Interviewer: One feature of this site stands out, a histidine on a target helix with leucines close by. What is the target, and what is set against it?

Designer: The target is a Myb-like domain-containing protein from rosids. The binder is a 70-residue minibinder. Each effect on binding here is a computational call, drawn from how a structure prediction model scores the interface, and the structures are predicted too.
Target sequence: MARGRSMRAPRMRWTSSLHAQFVHAVELLGGHERATPKSVLELMDVKDLTLAHVKSHLQMFRAHKTTEKPAASPGN
Starting binder sequence: PDFRYRLEVLREFARESRNLRLLYEVAEELYREVLRELEREGDGGELRRILRELRRIISILARRIRDDDN

Predicted structure:
Amino acid sequence: MARGRSMRAPRMRWTSSLHAQFVHAVELLGGHERATPKSVLELMDVKDLTLAHVKSHLQMFRAHKTTEKPAASPGN
Amino acid sequence: PDFRYRLEVLREFARESRNLRLLYEVAEELYREVLRELEREGDGGELRRILRELRRIISILARRIRDDDN
């Protein structure tokens, strides 16, 4: 059975150090709305980190941002 | 936008010599973004400094890409 397209990677341990690297990459790319999983993956360049890992983490990161209102002035 | 923060993060990635082609594209995008903000605001001391520093980083990355492709 071929799983060439969308392979489920083993679960990834997102340590606080790894997450910090992720946040730096996202911010450099202009924030979570502009960052793509591919660009984040390539910037991080972490062994065994896959596109699926980053895509899932980015989706979760975005969801957290929309439910937690930032302390930075919402302005409107 | 925290352009100074993004510039410092870019410097850090550039020092680590990660994916130089991607860093070059990211630096070019950031440059255009800062330039657009400078033209919109018209108040430009800090933004002009950031543009000068970005141009320098872009030049360094371009040179390293040439050396790597040599």

Interviewer: Where does that histidine sit, and what surrounds it?

Designer: It is the target's His24, on a helix with Ala25, Glu27 and Leu28. A second target helix brings Glu42, Leu43 and Met44, and Arg34 adds positive charge from a loop. The starting binder, our first baseline, covers this surface with two helices and the loop between them.

Interviewer: Take the first design, F13N with E33S. Phe13 is on the binder's first helix and Glu33 on its second. What happens?

Designer: This design is much less likely to bind, by the model, so the baseline stays. In the baseline, Phe13 packs against the target's His24, Ala25, Leu28 and Leu43, while Glu33 forms a salt bridge with the target's Arg34. The variant has no trustworthy predicted placement, so its new contacts can't be read. Small, polar Asn probably fills a greasy pocket poorly, and Ser has no charge to offer Arg34, but the pair doesn't say which change matters more.

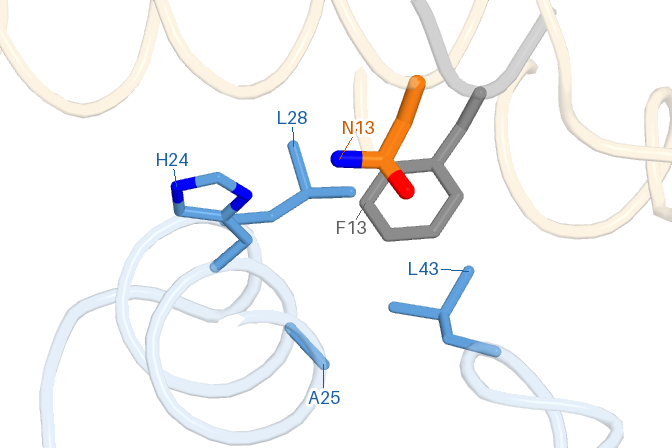
F13N beside the target's His24, Ala25, Leu28 and Leu43, with the old side chain in gray, the new one in orange and the target in blue. These views use one predicted model apiece and draw its polar contacts as dashes; the text follows the consensus of the predictions, so the two can differ.

Interviewer: Next, N19V, in the loop between the binder's helices?

Designer: Predicted affinity is far lower, and the baseline holds. Asn19 only grazes the target's Glu42, and Val19 leaves the model without a dependable pose. So slight a contact doesn't explain so large a drop. Perhaps the loop needs a polar side chain here, which Val is not.

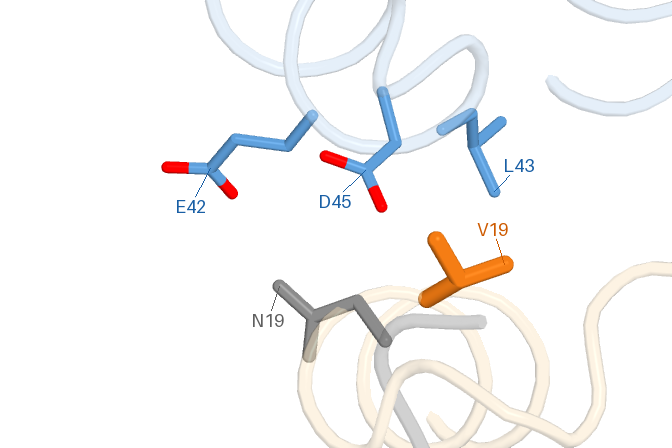
N19V laid onto the earlier design's pose, near the target's Glu42, Leu43 and Asp45.

Interviewer: And R6T, on the first helix?

Designer: It is predicted to destabilize the complex, so Arg6 stays. Arg6's side chain hydrogen-bonds to the backbone of the target's Glu27 and Leu28, though it also sits near the like charge of Arg34. Thr6 merely grazes Leu28. Thr is probably too short to replace those bonds, and easing the charge clash doesn't make up for them.

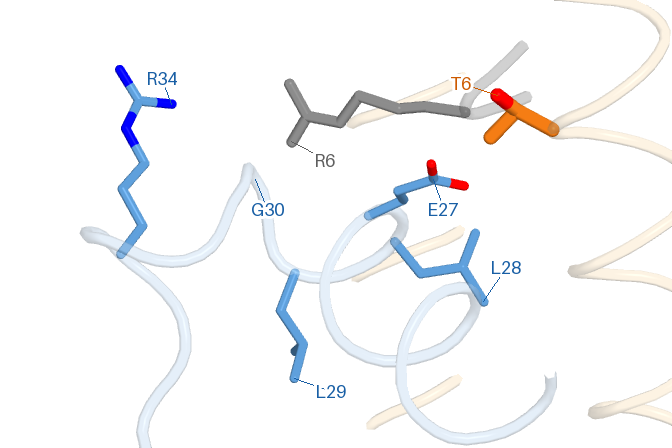
R6T near the target's Glu27, Leu28, Leu29, Gly30 and Arg34.

Interviewer: Y5Q and V9G change two more first-helix residues together. How does that design do?

Designer: It is less likely to bind, by the model, and is dropped. Tyr5 hydrogen-bonds to the target's His24 and lies against Glu27; Val9 packs on His24 and Leu28. The new pose is too uncertain to show what replaces them. Gly has no side chain to cover those target residues, a likely part of the loss, but Y5Q could contribute as well.

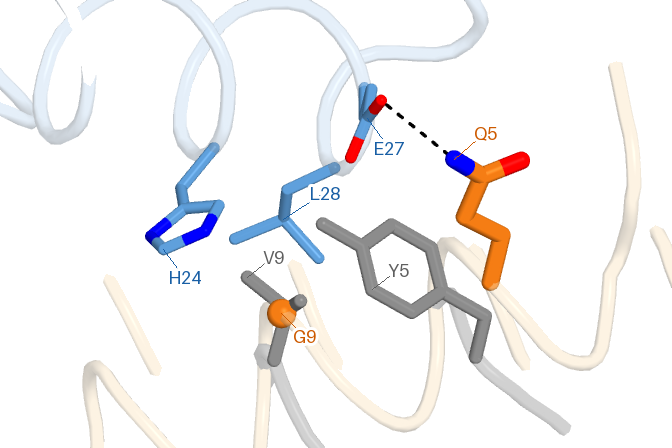
Y5Q and V9G beside the target's His24, Glu27 and Leu28.

Interviewer: Then L10W with E33Y, one change on each helix?

Designer: Predicted affinity drops a long way, and the baseline is unchanged. Leu10 packs on the target's Leu28, and Glu33 pairs with Arg34. The model offers no reliable placement for either new residue. Trp may be too bulky for Leu10's place, and Tyr lacks the negative charge that suits Arg34. The two effects can't be separated.

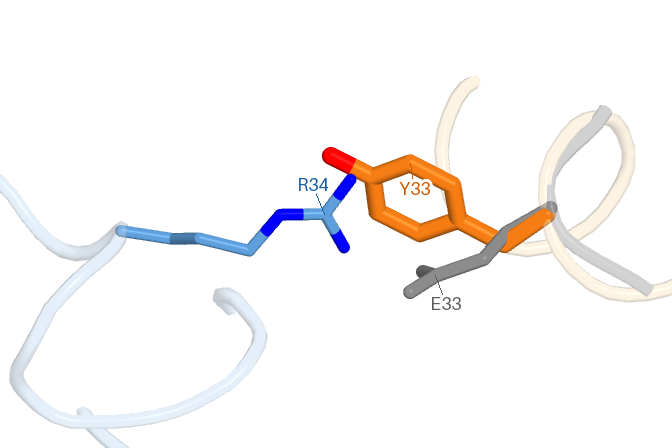
E33Y laid onto the earlier design's pose, beside the target's Arg34.

Interviewer: V26A and E33I, both on the second helix?

Designer: This design is predicted to be strongly destabilizing, and neither change is kept. Val26 packs on the target's Leu28, and Glu33 holds its salt bridge with Arg34. No confident contacts emerge for the variant. Ala offers less greasy surface than Val, and Ile brings no charge, so either change could hurt.

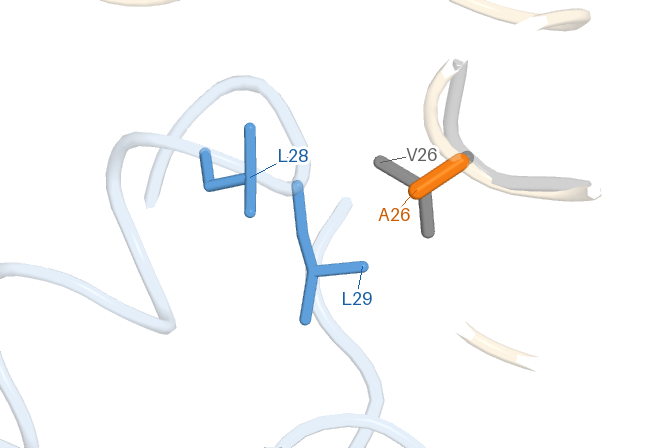
V26A laid onto the earlier design's pose, near the target's Leu28 and Leu29.

Interviewer: What if position 26 becomes charged, as in V26E with E33A?

Designer: The design is far less likely to bind, by the model, and the baseline stands. Val26 gives up its packing on the target's Leu28 for a side chain whose position the model can't pin down. A negative charge is a poor match for a leucine, and Ala33 can't pair with the target's Arg34. Again, the blame is shared.

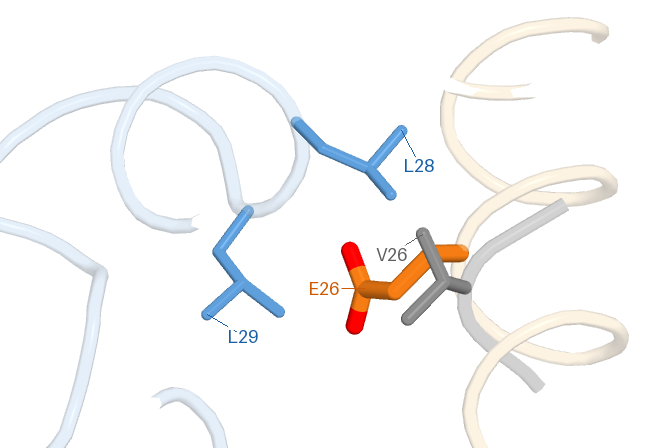
V26E near the target's Leu28 and Leu29.

Interviewer: And a polar but uncharged residue there, V26Q, alongside E33W?

Designer: Predicted affinity is again far lower, so both go. The same two baseline contacts are at stake: Val26 on the target's Leu28 and Glu33 with Arg34. The predicted pose is too unsure to read. Gln is polar where the target is greasy, and Trp is large but uncharged, so both are plausible culprits.

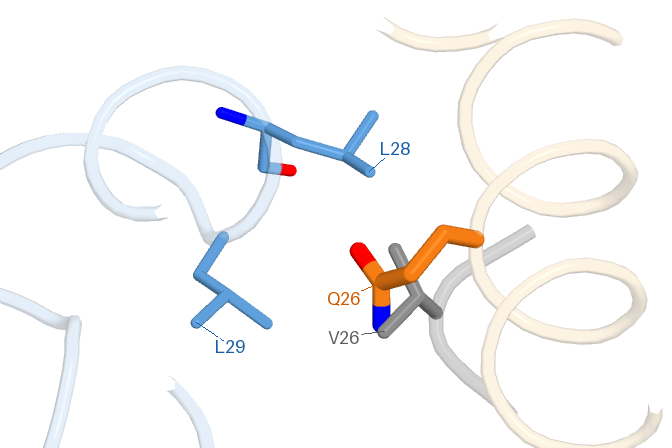
V26Q near the target's Leu28 and Leu29.

Interviewer: Back to position 6, now with an aromatic residue: R6Y?

Designer: The complex is predicted to be badly destabilized, and Arg6 remains. This single change puts at risk the hydrogen bonds to the backbone of the target's Glu27 and Leu28, and the model finds no settled pose for Tyr6. Like Thr, Tyr lacks Arg's long, charged side chain, which may be what this spot needs.

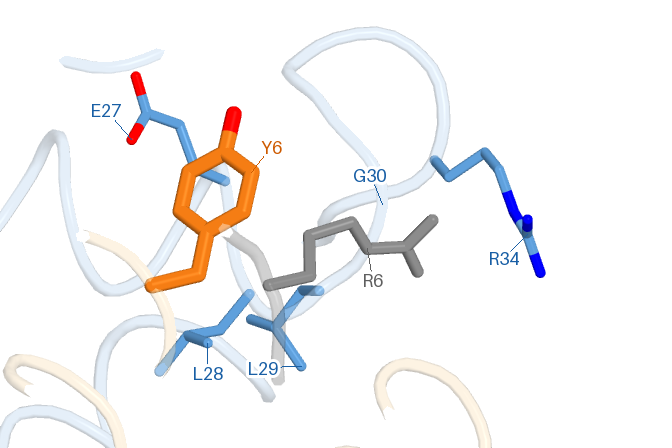
R6Y near the target's Glu27, Leu28, Leu29, Gly30 and Arg34.

Interviewer: S17K and E33D come next, one in the loop and one on the second helix?

Designer: This design is more likely to bind, by the model, and becomes the new baseline with both changes. Ser17 has no steady contact with the target, whereas Lys17's side chain hydrogen-bonds to the backbone of Met44. Asp33 keeps the salt bridge with the target's Arg34, as expected from its negative charge. The binder's Arg6 also now packs on Glu27. Lys17's new bond is a likely source of the gain, but the pair alone can't prove it.

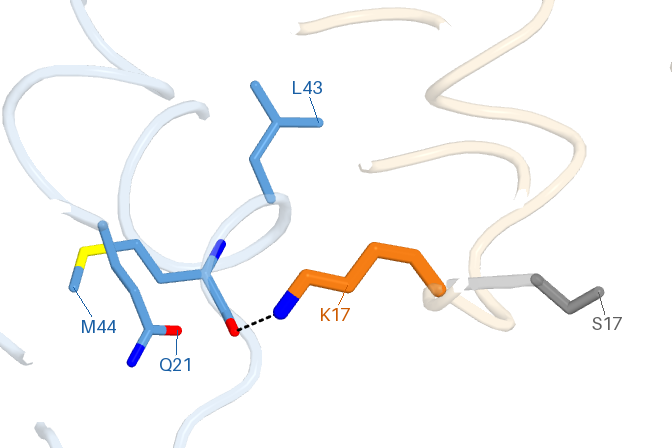
S17K beside the target's Gln21, Leu43 and Met44.

Interviewer: Does K17M, made alone on this baseline, help separate them?

Designer: It does: predicted affinity is lower, so Lys17 stays. Met17 loses the hydrogen bond to the backbone of the target's Met44 and finds no steady contact instead. Met is long but uncharged, so length alone seems not to be enough. This supports a real contribution from Lys17, while Asp33's share remains unknown.

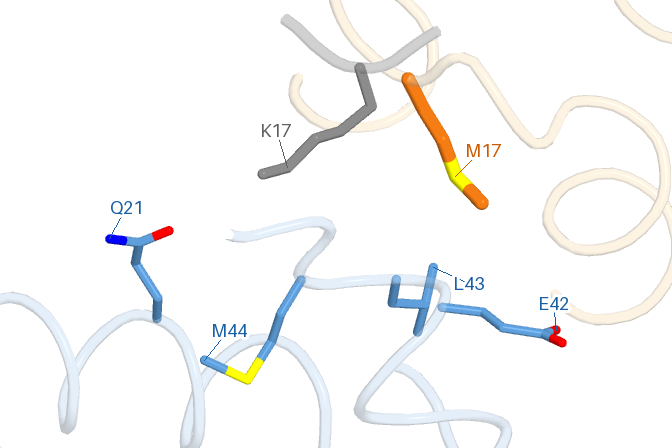
K17M beside the target's Gln21, Glu42, Leu43 and Met44.

Interviewer: How about L22I, at the start of the second helix?

Designer: It is predicted to leave stability about the same, and Leu22 is retained. Leu22 packs on the target's Glu42 and Leu43; Ile22 keeps only the Leu43 contact. The two side chains are similar in size and greasiness, which may be why little changes.

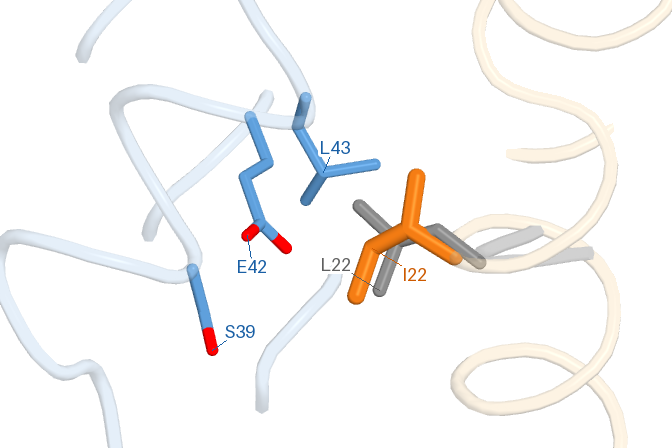
L22I near the target's Ser39, Glu42 and Leu43.

Interviewer: Now K17Y with D33M, changing both of those positions at once?

Designer: The design is much less likely to bind, by the model, and the baseline keeps Lys17 and Asp33. Those two supply the bond to the backbone of the target's Met44 and the salt bridge with Arg34. Neither replacement has a reliable pose. Both swaps remove a charge, a possible reason for the fall, though the pair doesn't apportion it.

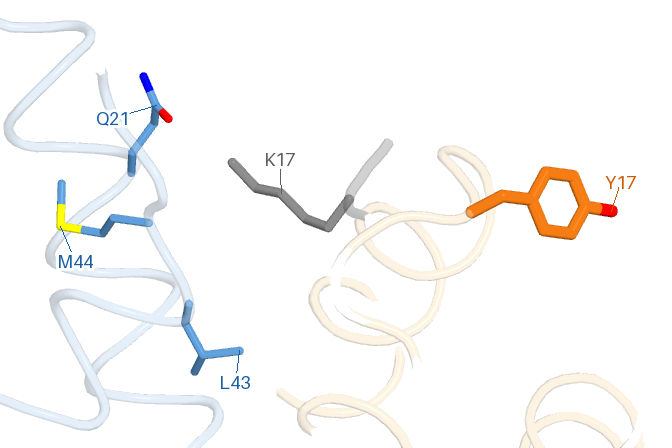
K17Y laid onto the earlier design's pose, near the target's Gln21, Leu43 and Met44.

Interviewer: V9I adds a little bulk on the first helix. What does the model say?

Designer: Predicted affinity is higher, and Ile9 joins the baseline. Val9 and Ile9 both pack on the target's His24 and Leu28, so the gain may come from Ile's slightly larger greasy surface. Elsewhere, the binder's Asn19 now hydrogen-bonds to the backbone of the target's Glu42.

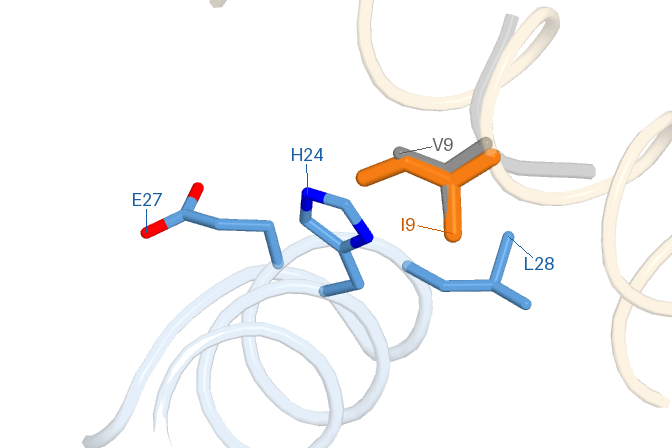
V9I beside the target's His24, Glu27 and Leu28.

Interviewer: F13W swaps one aromatic for a bigger one. And there?

Designer: The predicted affinity hardly moves, so Phe13 stays. Trp13 keeps Phe's contacts with the target's His24, Ala25, Leu28 and Leu43 and adds Gln21. Asn19 gains a hydrogen bond to the backbone of Leu43, but the binder's Arg18 loses its salt bridge with the target's Asp45. Those gains and losses may roughly cancel. Either aromatic seems to suit the spot.

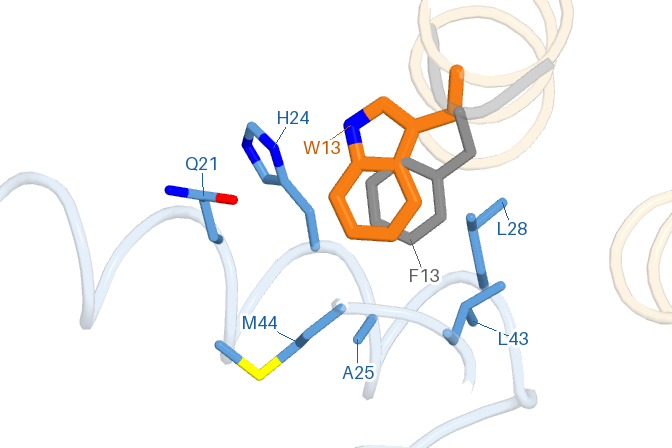
F13W among the target's Gln21, His24, Ala25, Leu28, Leu43 and Met44.

Interviewer: L22T and E29R, both on the second helix?

Designer: This design is predicted to stabilize the complex, and both changes are carried forward. Thr22 still packs on the target's Glu42 and Leu43. The puzzle is position 29: Glu29 has a salt bridge with the target's Arg34, while Arg29 sets like charge near it, which ought to hurt. Other contacts shift too. Lys17 now bonds to Gln21, and Asn19 reaches the backbone of Leu43 and packs on Asp45, while Phe13 loses Leu28 and Arg18 loses Asp45. The new loop contacts may help, but nothing here shows which change deserves credit.

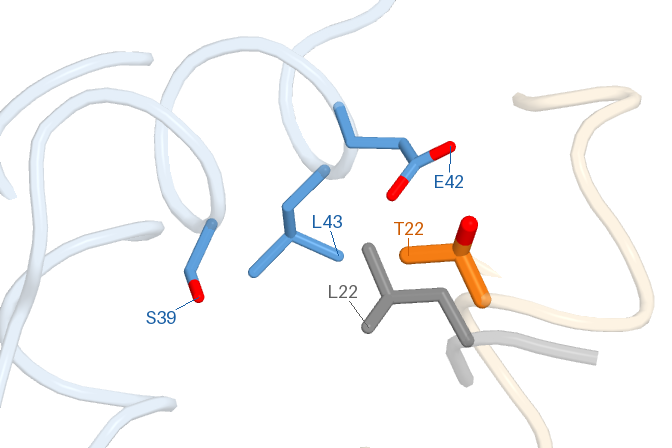
L22T near the target's Ser39, Glu42 and Leu43.

Interviewer: And R6F with L30F, one on each helix?

Designer: It is far less likely to bind, by the model, and the baseline is kept. Arg6's hydrogen bonds to the backbone of the target's Glu27 and Leu28 disappear, and Phe6 packs only on Glu27. Leu30, which had just a glancing contact with Leu28, becomes a Phe with no steady one. Tyr5 bonding to Glu27 and Phe13 regaining Leu28 don't offset this. Phe can't hydrogen-bond through its side chain, a likely part of the loss, though L30F may add to it.

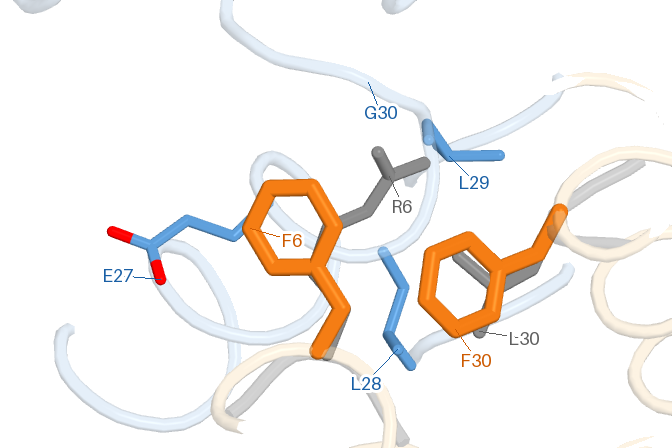
R6F and L30F near the target's Glu27, Leu28, Leu29 and Gly30.

Interviewer: So which design ends up on top?

Designer: The baseline carrying V9I, S17K, L22T, E29R and E33D. Its predicted affinity is far higher than the starting design's, and its interface is modelled with confidence. Whether it truly binds is unknown.
Best binder sequence: PDFRYRLEILREFAREKRNLRTLYEVAERLYRDVLRELEREGDGGELRRILRELRRIISILARRIRDDDN

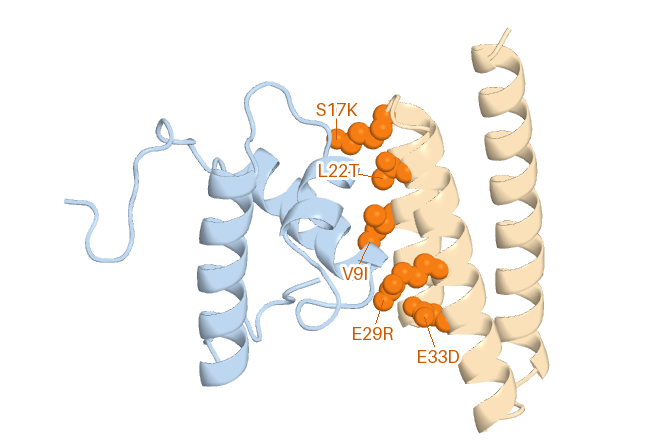
The whole complex, target in pale blue and binder in pale orange, with the side chains that differ from the start as orange spheres.

Interviewer: What does this target want from a binder?

Designer: The predictions favor greasy side chains against the target's His24, Ala25, Leu28 and Leu43. At position 13 an aromatic serves, Phe or Trp alike. Position 9 favors Ile over Val. Leu10 and Val26 look worth keeping, although every replacement tried there came with a change at position 33.

Arg6 is the clearest polar need: Thr and Tyr each do worse alone, and Phe fails in a pair. In the loop, the predictions favor Lys at 17, near the backbone of the target's Met44, and Asn at 19, where Val costs a great deal.

Facing the target's Arg34, an acid at position 33 is the safe choice. Glu and Asp both keep the salt bridge, and every uncharged substitute appears in a failing design, though never alone. Position 22 is tolerant, taking Leu, Ile or, in a pair, Thr. Arg29 is accepted for reasons the contacts don't explain, so it's no general license to put positive charge near Arg34. What to avoid is polar or charged groups against the leucines, and the loss of side chains that bond to the target's backbone.